# Mutating an antibody against a heavy-metal-associated domain

The starting design was an antibody Fv set against a heavy-metal-associated domain-containing protein from Actinomycetota. Its heavy chain lay mainly along a helix, while its light chain reached onto the neighboring strands. All structures and binding outcomes here were computed, not measured.

Target: MDEFVLGVTGMDCGACERRIEVSLGKVAGVRRVFADHDANQVRVVLDQGGSEAAVRATITAAGFQVKL

Starting design: VH: QVQLVQSGAEVKKPGSSVKVSCKASGGTYSDNQISWVRQAPGQGLEWMGWIDLTDSLKNYAQKFQGRVIITADESSNTAYMELNSLKSEDTAVYYCAKDGYYYDSSGNIIPIPGFSIWGQGTMVTVSS VL: DIVLTQTPLSLPVSLGDQASISCRSSQSLLGFFGNQKLHWYLQKPGQSPKLLIYKVSNRLSGVPDRFSGSGSGTDFTLKISRVEAEDLGVYFCSQDVTGTEITFGAGTKLELK

Modelled complex:
């Protein structure tokens, strides 16, 4: 079980946080998501078989920018 | 500021469905999410779900999963909430609501968490 | 689900009184980032709810400064320093700390004695 924090920009509001949380909740292996637009960060908890690359791709597809 | 205008009151029989509309208009900036919240007579507020009008991404409250269908028509800036298999307990005022915003001293749009923009409500009465 | 418990359910007051309304959460609302998405609404008879305070203590523009919010973790308070007639109605707290569900307290009715 992995846990990591991504820098994410383009989140301007609570609606953006909800959009990211719902989008990532649909990704295989994603167990928990916490997004905060004031911090410009998203914390993700992955099960075994979860992919950080899939998480990053999903955030980009949702219209936000992932740092690092 | 954005305004939300809802469809008119409805009277329904048990076992039927209702579909309430919520049209967003006005304003130059806002997020595209609309939530649905209901209130039975003399009772508190229950969140039902939200939809993003741009791509119909949605999330439902667990209580309503399987009975509620929330849809959107982006071209008319309208969200719809359909509740199926109605029971007398579904008699309530149904609201649409969304996060608001304000302009800072520099003219930037600053979003406000929490529902600062509400529709006028739609009374749905379920009776035999 | 996170349950919000408001006390009292009914708060009779005289105009000019200080009023204090409690909202207690079944789980801490301190998210991973420490931000607390606890909000307060007023609903007057026959009207839609109106947002007063967002994120514990931030007054919405146009909300009088006699309203203040405070608290952390599981315990939150809305205070009205000097109740006016326009303040009468039902007050709700709400939370949306996680992406799972938005929940509301049952409400506190602020009414004249």
């Amino acid at each position: 079980m992995d846990e990591f924090v991504l820098g994410v920009t383009g989140m301007d509001c609570g609606a953006c946080e909800r959009r990211i949380e719902v989008s990532l909740g649909k990704v295989a292996g994603v167990r928990r998501v916490f997004a905060d637009h004031d911090a410009n960060q998203v914390r993700v908890v992955l099960d075994q078989g979860g992919s950080e690359a899939a998480v990053r791709a999903t955030i980009t597809a949702a219209g936000f920018q992932v740092k690092l | 500021q954005v305004q939300l205008v809802q469809s008119g009151a409805e009277v329904k029989k048990p076992g039927s469905s209702v579909k309430v509309s919520c049209k967003a208009s006005g304003g130059t900036y806002s997020d595209n999410q609309i939530s649905w919240v209901r209130q039975a007579p003399g009772q508190g507020l229950e969140w039902m779900g939200w939809i993003d009008l741009t791509d119909s991404l949605k999330n439902y409250a667990q209580k309503f999963q399987g009975r509620v269908i929330i849809t959107a028509d982006e071209s008319s800036n309208t969200a719809y909430m359909e509740l199926n298999s109605l029971k007398s307990e579904d008699t309530a005022v149904y609201y649409c609501a969304k996060d608001g915003y304000y302009y800072d001293s520099s003219g930037n749009i600053i979003p406000i968490p929490g529902f600062s923009i509400w529709g006028q409500g739609t009374m749905v009465t379920v009776s035999s | 689900d996170i349950v919000l418990t408001q006390t009292p359910l009914s708060l009779p007051v005289s105009l000019g009184d200080q009023a204090s309304i409690s909202c207690r959460s079944s789980q801490s609302l301190l998210g991973f980032f420490g931000n607390q998405k606890l909000h307060w609404y007023l609903q007057k008879p026959g009207q839609s709810p109106k947002l007063l305070i967002y994120k514990v203590s931030n007054r919405l523009s146009g909300v009088p400064d006699r309203f203040s919010g405070s608290g952390s973790g599981t315990d939150f308070t809305l205070k009205i320093s000097r109740v006016e007639a326009e303040d009468l109605g039902v007050y709700f707290c709400s939370q949306d700390v996680t992406g799972t569900e938005i929940t509301f307290g049952a409400g506190t009715k602020l009414e004249l004695k």

Numbering is sequential along each chain. Binder residues are marked heavy or light, and unmarked residues are the target's. On the helix, heavy Asp99 and light Asp96 paired with Arg18, and heavy Asp52 and Asp55 with Arg19. Each round was compared with the incumbent, the best design so far.

## Round 1: heavy glutamine 33 to glutamate

The glutamine touched Ala15 and hydrogen-bonded to its backbone and to Arg18. The predicted verdict on glutamate was neutral, and it was not kept. Only the Ala15 contact survived; the added charge may have offset the lost bonds.

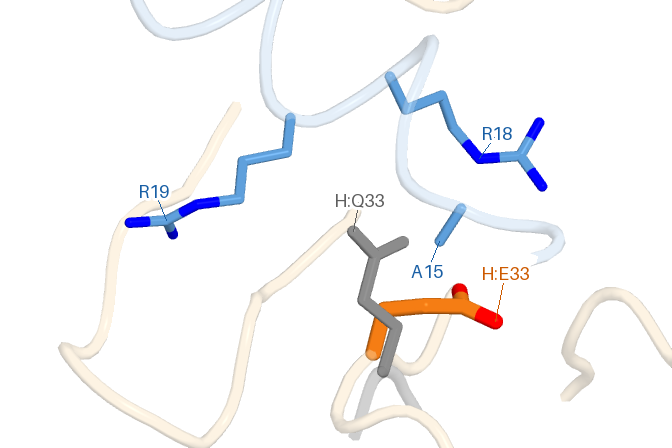
Heavy glutamine 33 (gray) to glutamate (orange), with target Ala15, Arg18 and Arg19 (blue). These views use one predicted model apiece and draw its polar contacts as dashes; a bond that most other predictions lack is treated as absent in the text.

## Round 2: light lysine 37 to tyrosine

The lysine formed a salt bridge with Glu17. Tyrosine weakened predicted binding. The variant could not be placed reliably, so lost charge pairing was only a plausible explanation.

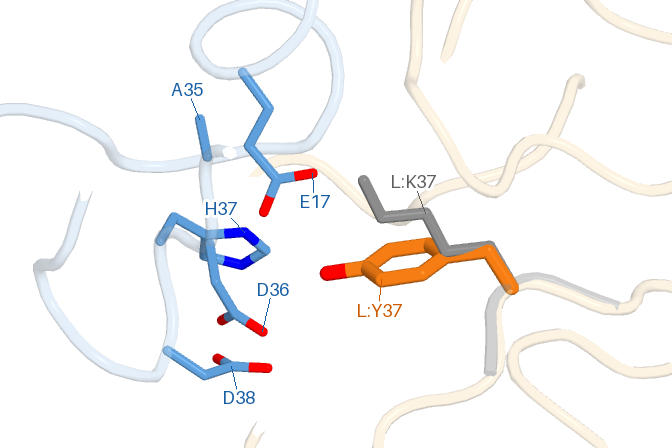
Light lysine 37 to tyrosine, overlaid on the earlier pose near Glu17 and Asp38.

## Round 3: heavy tryptophan 50 to glutamate

The tryptophan lay against Arg18 and Val22. What glutamate produced was far weaker predicted binding. No dependable pose emerged, but a carboxylate would probably be a poor substitute for a broad ring covering nonpolar surface.

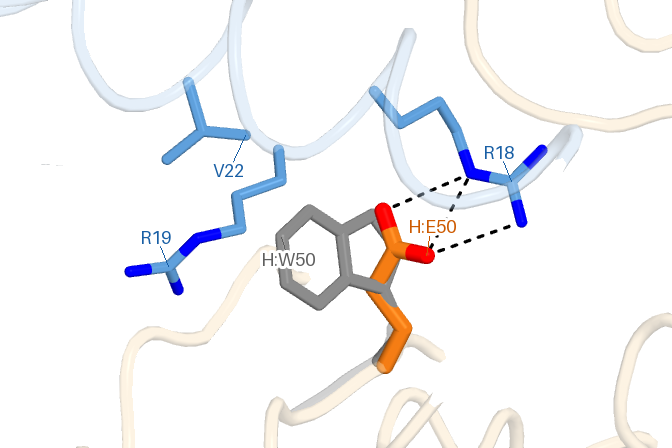
Heavy tryptophan 50 to glutamate, with Arg18, Arg19 and Val22.

## Round 4: light phenylalanine 32 to tyrosine and light threonine 98 to glutamine

The phenylalanine rested on Arg43, and the threonine grazed Glu21. With both mutations, the binder was predicted to hold the target more tightly, and it became the incumbent. Light Tyr32 added Val5, while light Gln98 met Phe34 and hydrogen-bonded to the Val33 backbone. Wider coverage of the strands probably helped, though neither mutation could be credited alone.

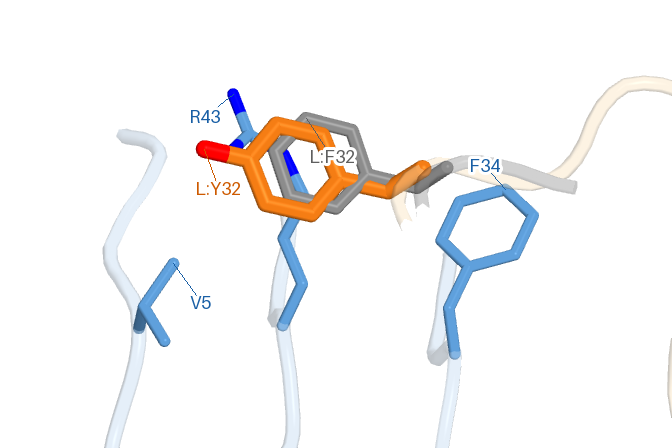
Light phenylalanine 32 to tyrosine, with Val5, Phe34 and Arg43.

## Round 5: light phenylalanine 33 to tryptophan

This phenylalanine touched Phe34, Asp36, Ala39, Gln41 and Arg43. The computed verdict on tryptophan was a gain, and it was carried forward. It kept those contacts, added Ala35 and hydrogen-bonded to Gln41. The indole, larger and carrying a hydrogen-bond donor, apparently suited this broad, partly polar patch.

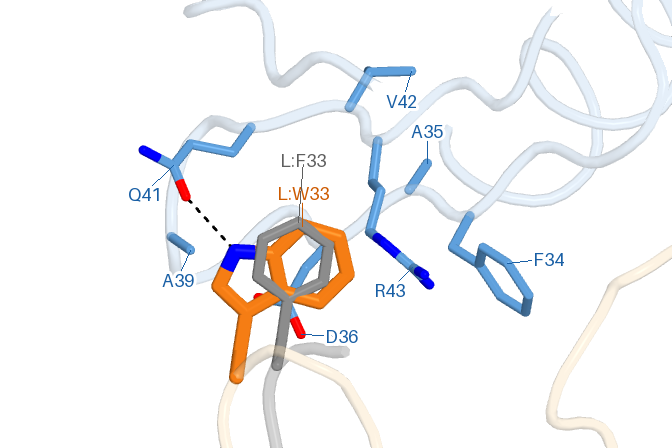
Light phenylalanine 33 to tryptophan, with Phe34, Ala35, Gln41 and Arg43.

## Round 6: light tryptophan 33 to tyrosine and light glutamine 98 to tyrosine

The tryptophan covered the patch around Gln41, and the glutamine engaged Val33 and Phe34. The pair greatly weakened predicted binding. Light Tyr33 touched only Gln41, light Tyr98 only Phe34, and both hydrogen bonds vanished. Neighboring light residues also lost Val5 and Phe34, suggesting a general loosening from the strands that could not be assigned to either mutation.

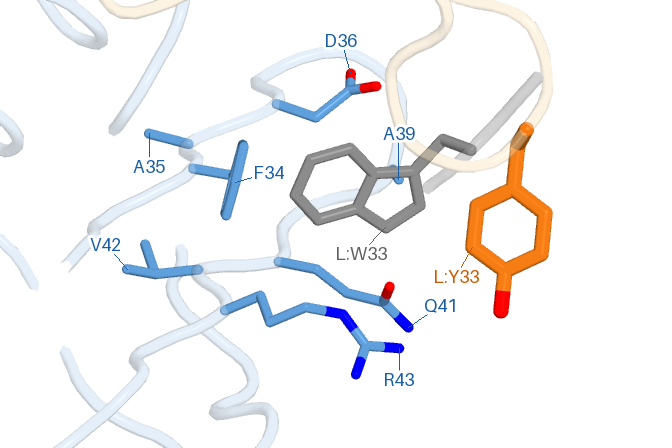
Light tryptophan 33 to tyrosine, with Phe34, Asp36, Gln41 and Arg43.

## Round 7: light valine 97 to tryptophan

The valine touched Phe34. Tryptophan produced weaker modelled binding. It too touched only Phe34, and the bridge from light Asp96 to Arg18, absent in this incumbent, reappeared. These contacts did not explain the loss.

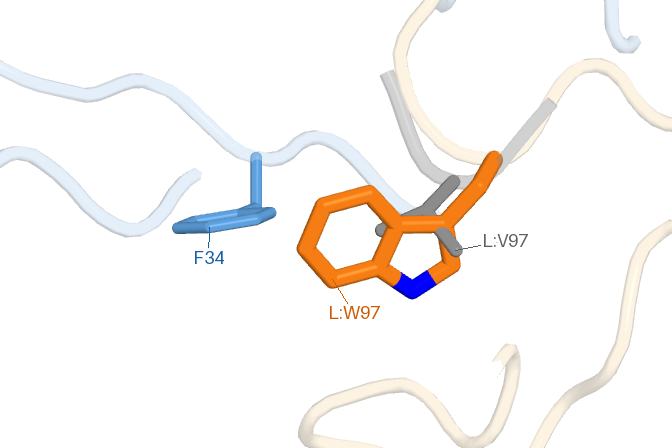
Light valine 97 to tryptophan, beside Phe34.

## Round 8: heavy serine 30 to asparagine

The serine had no lasting contact with the target. With asparagine, the binder was expected to bind about as before, and the incumbent stayed. The new side chain also made no lasting contact, probably lying too far away to matter.

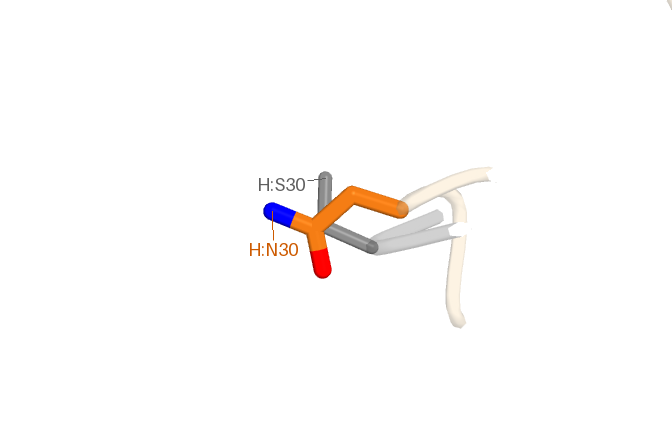
Heavy serine 30 to asparagine, with no target residue near enough to draw.

## Round 9: light valine 97 to tyrosine

The valine still lay against Phe34. The predicted verdict on tyrosine was a loss. Phe34 contact persisted and light Asp96 regained Arg18, but heavy Leu57 left Val22 and light Lys55 lost its bridge to Asp38. The ring may have shifted the binder's seating.

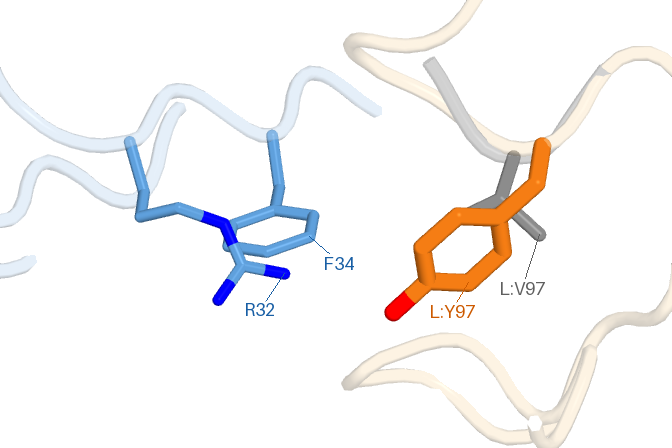
Light valine 97 to tyrosine, with Arg32 and Phe34.

## Round 10: light glycine 99 to alanine

The glycine's backbone hydrogen-bonded to Glu21. Alanine had little effect on predicted binding and was not kept. It preserved that bond and touched Arg18, so a methyl group seemed to fit without adding much.

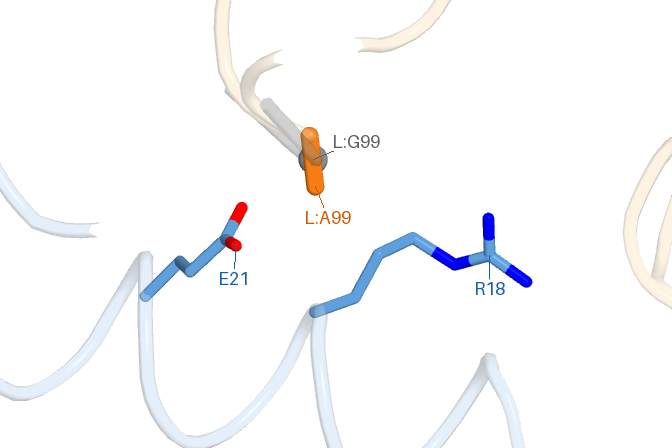
Light glycine 99 to alanine, with Arg18 and Glu21.

## Round 11: heavy glutamine 33 to aspartate

The glutamine still hydrogen-bonded to Arg18 and the Ala15 backbone. What aspartate produced was far tighter predicted binding, and it entered the incumbent.

The aspartate itself merely touched Ala15. However, heavy Asp31 gained Cys13 and a hydrogen bond to the Gly14 backbone, and heavy Leu57 reached Ser23, while heavy Pro111 lost Cys13 and light Gln98 its Val33 bond. Since glutamate had been neutral, albeit in an earlier design, charge alone was an unlikely explanation. The shorter side chain may have let the target's loop settle closer.

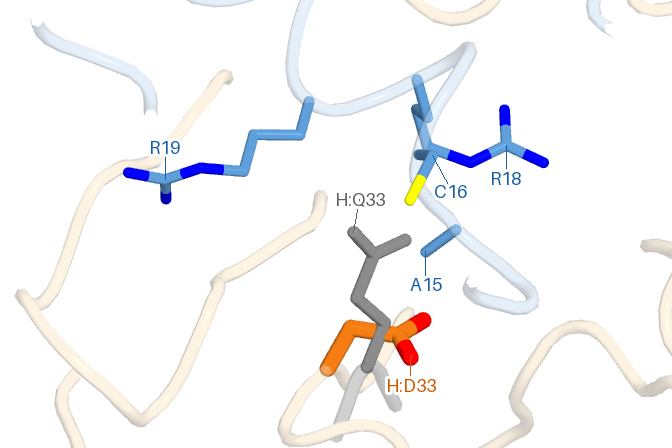
Heavy glutamine 33 to aspartate, with Ala15, Cys16, Arg18 and Arg19.

## Round 12: light valine 97 to tryptophan

In the new incumbent, the valine again touched Phe34. With tryptophan, the binder was predicted to bind much as before, and valine stayed. The ring added Arg32 and light Lys37 bridged to Glu21, but heavy Asp31 lost Cys13 and Gly14, and light Gln98 lost Phe34. These changes perhaps cancelled. The contrast with round 7 suggested that the mutation's effect depended on its background.

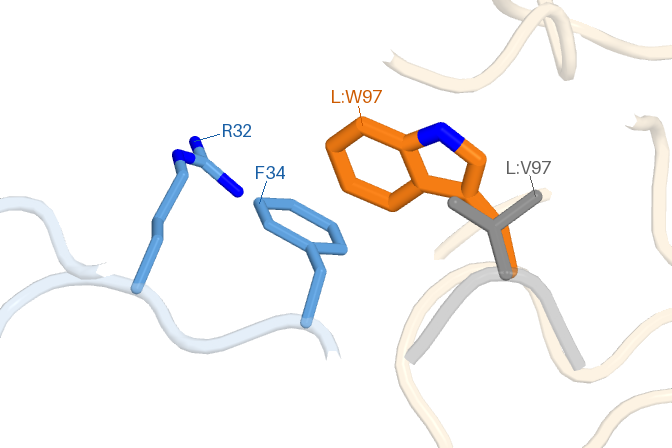
Light valine 97 to tryptophan, with Arg32 and Phe34.

## Round 13: light aspartate 96 to proline

The aspartate formed a salt bridge with Arg18. The computed verdict on proline was a large loss. Proline made no lasting contact, and although heavy Asp33 took up Arg18, heavy Asp31 and Ile109 lost contacts with the loop from Asp12 to Gly14. Both the missing charge and proline's backbone constraint could have contributed.

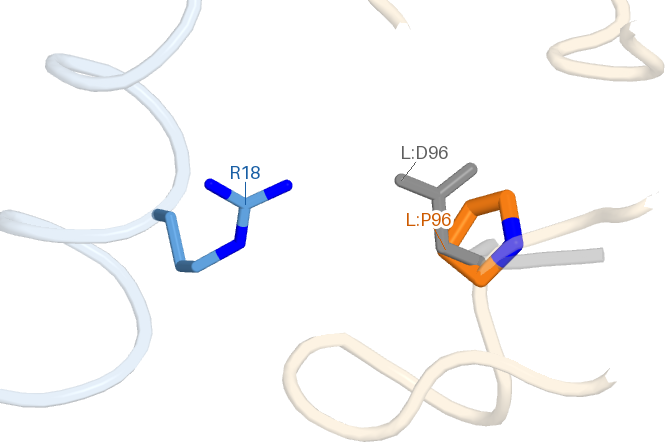
Light aspartate 96 to proline, beside Arg18.

## Round 14: light tyrosine 32 to valine

The tyrosine spanned Val5 and Arg43. Valine weakened predicted binding. It retained Arg43 but appeared too short to reach Val5, and heavy Leu57 also lost Ser23.

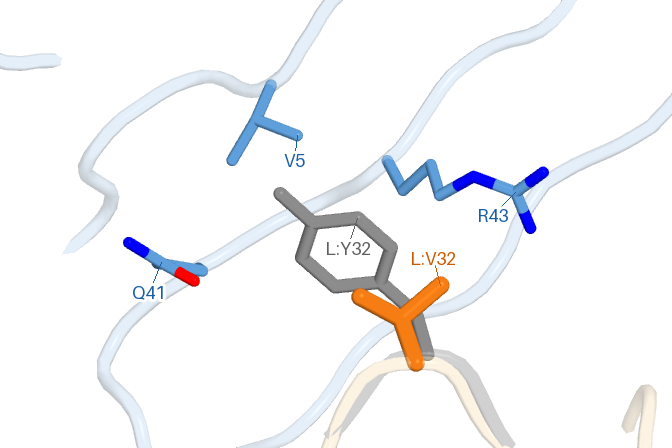
Light tyrosine 32 to valine, with Val5, Gln41 and Arg43.

## Round 15: heavy leucine 57 to asparagine

The leucine lay along Arg19, Val22, Ser23 and Lys26. Asparagine produced far weaker modelled binding. It hydrogen-bonded to Ser23 and Lys26 but gave up the packing, and among other shifts heavy Asp31 replaced heavy Asp55 at Arg19. Polar bonds, which compete with water, probably could not repay the lost hydrophobic cover.

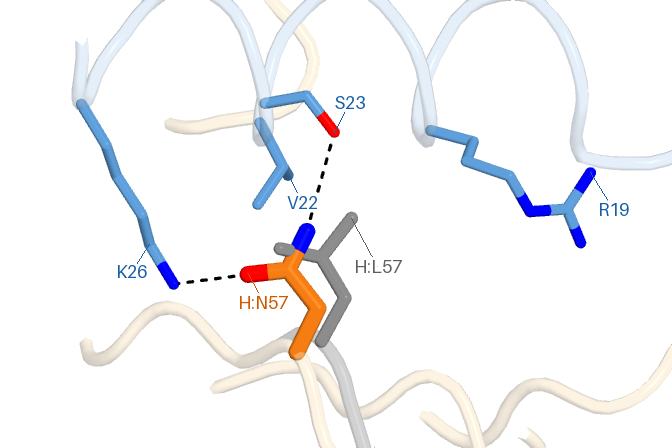
Heavy leucine 57 to asparagine, with Arg19, Val22, Ser23 and Lys26.

## Round 16: heavy aspartate 55 to tyrosine and light tyrosine 32 to tryptophan

The aspartate paired with Arg19, and the tyrosine touched Val5 and Arg43. With both mutations, the binder was predicted to bind more loosely. Heavy Tyr55 rested against Arg19, Ala62 and Gly63, light Trp32 kept the tyrosine's partners, and light Gln98 regained its Val33 bond. The lost salt bridge was a plausible cause, but neither mutation was tested alone.

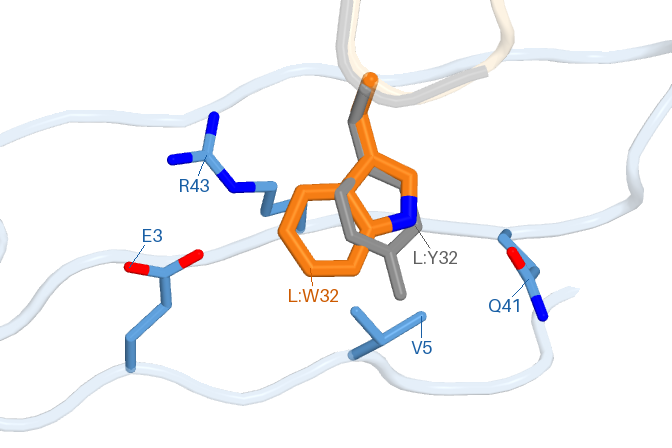
Light tyrosine 32 to tryptophan, with Glu3, Val5, Gln41 and Arg43.

## Round 17: heavy isoleucine 109 to lysine and light valine 97 to lysine

The isoleucine touched Asp12 and Cys13, and the valine Phe34. The predicted verdict was neutral, so the incumbent stayed. Heavy Lys109 only brushed its neighbors, forming no bridge to Asp12, while light Lys97 kept Phe34. Both sites may have been tolerant, or opposing effects may have cancelled.

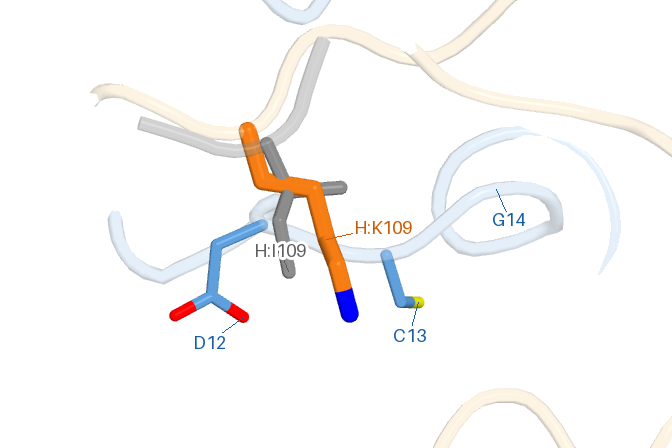
Heavy isoleucine 109 to lysine, with Asp12, Cys13 and Gly14.

## The final design

The best design came from round 11 and carried heavy Asp33 with light Tyr32, Trp33 and Gln98. Its interface was confidently modelled, and its predicted binding was far stronger than the starting design's.

Final design: VH: QVQLVQSGAEVKKPGSSVKVSCKASGGTYSDNDISWVRQAPGQGLEWMGWIDLTDSLKNYAQKFQGRVIITADESSNTAYMELNSLKSEDTAVYYCAKDGYYYDSSGNIIPIPGFSIWGQGTMVTVSS VL: DIVLTQTPLSLPVSLGDQASISCRSSQSLLGYWGNQKLHWYLQKPGQSPKLLIYKVSNRLSGVPDRFSGSGSGTDFTLKISRVEAEDLGVYFCSQDVQGTEITFGAGTKLELK

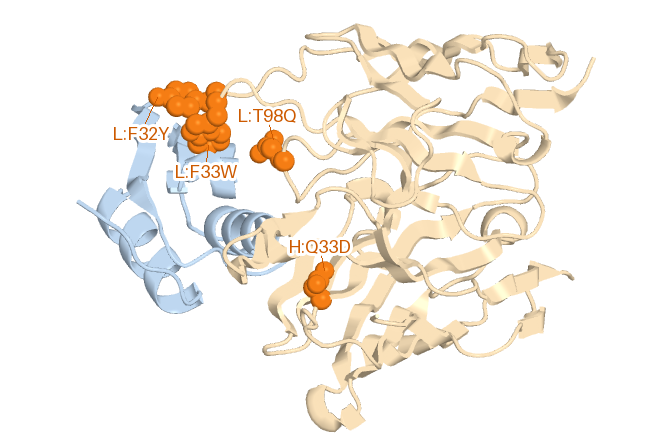
The final complex, with the target pale blue, the binder pale orange and mutated side chains as orange spheres.

## What the target wanted

On the helix, the predictions favored hydrophobic cover from heavy Trp50 and Leu57, surrounded by complementary charges: light Asp96 and heavy Asp99 at Arg18, heavy Asp52 and Asp55 at Arg19, and light Lys37 at Glu17. Of these charges, only light 96 and 37 were tested singly. Near Ala15, a short aspartate at heavy 33 was preferred.

On the strands, they favored tryptophan at light 33 and a ring at light 32 long enough to reach Val5. Light Gln98 lay against Phe34, though its own contribution remained unresolved.

The predictions argued against the polar replacements tried at heavy 50 and 57, proline at light 96, tyrosine at light 37 and valine at light 32. Large rings at light 97 were neutral at best.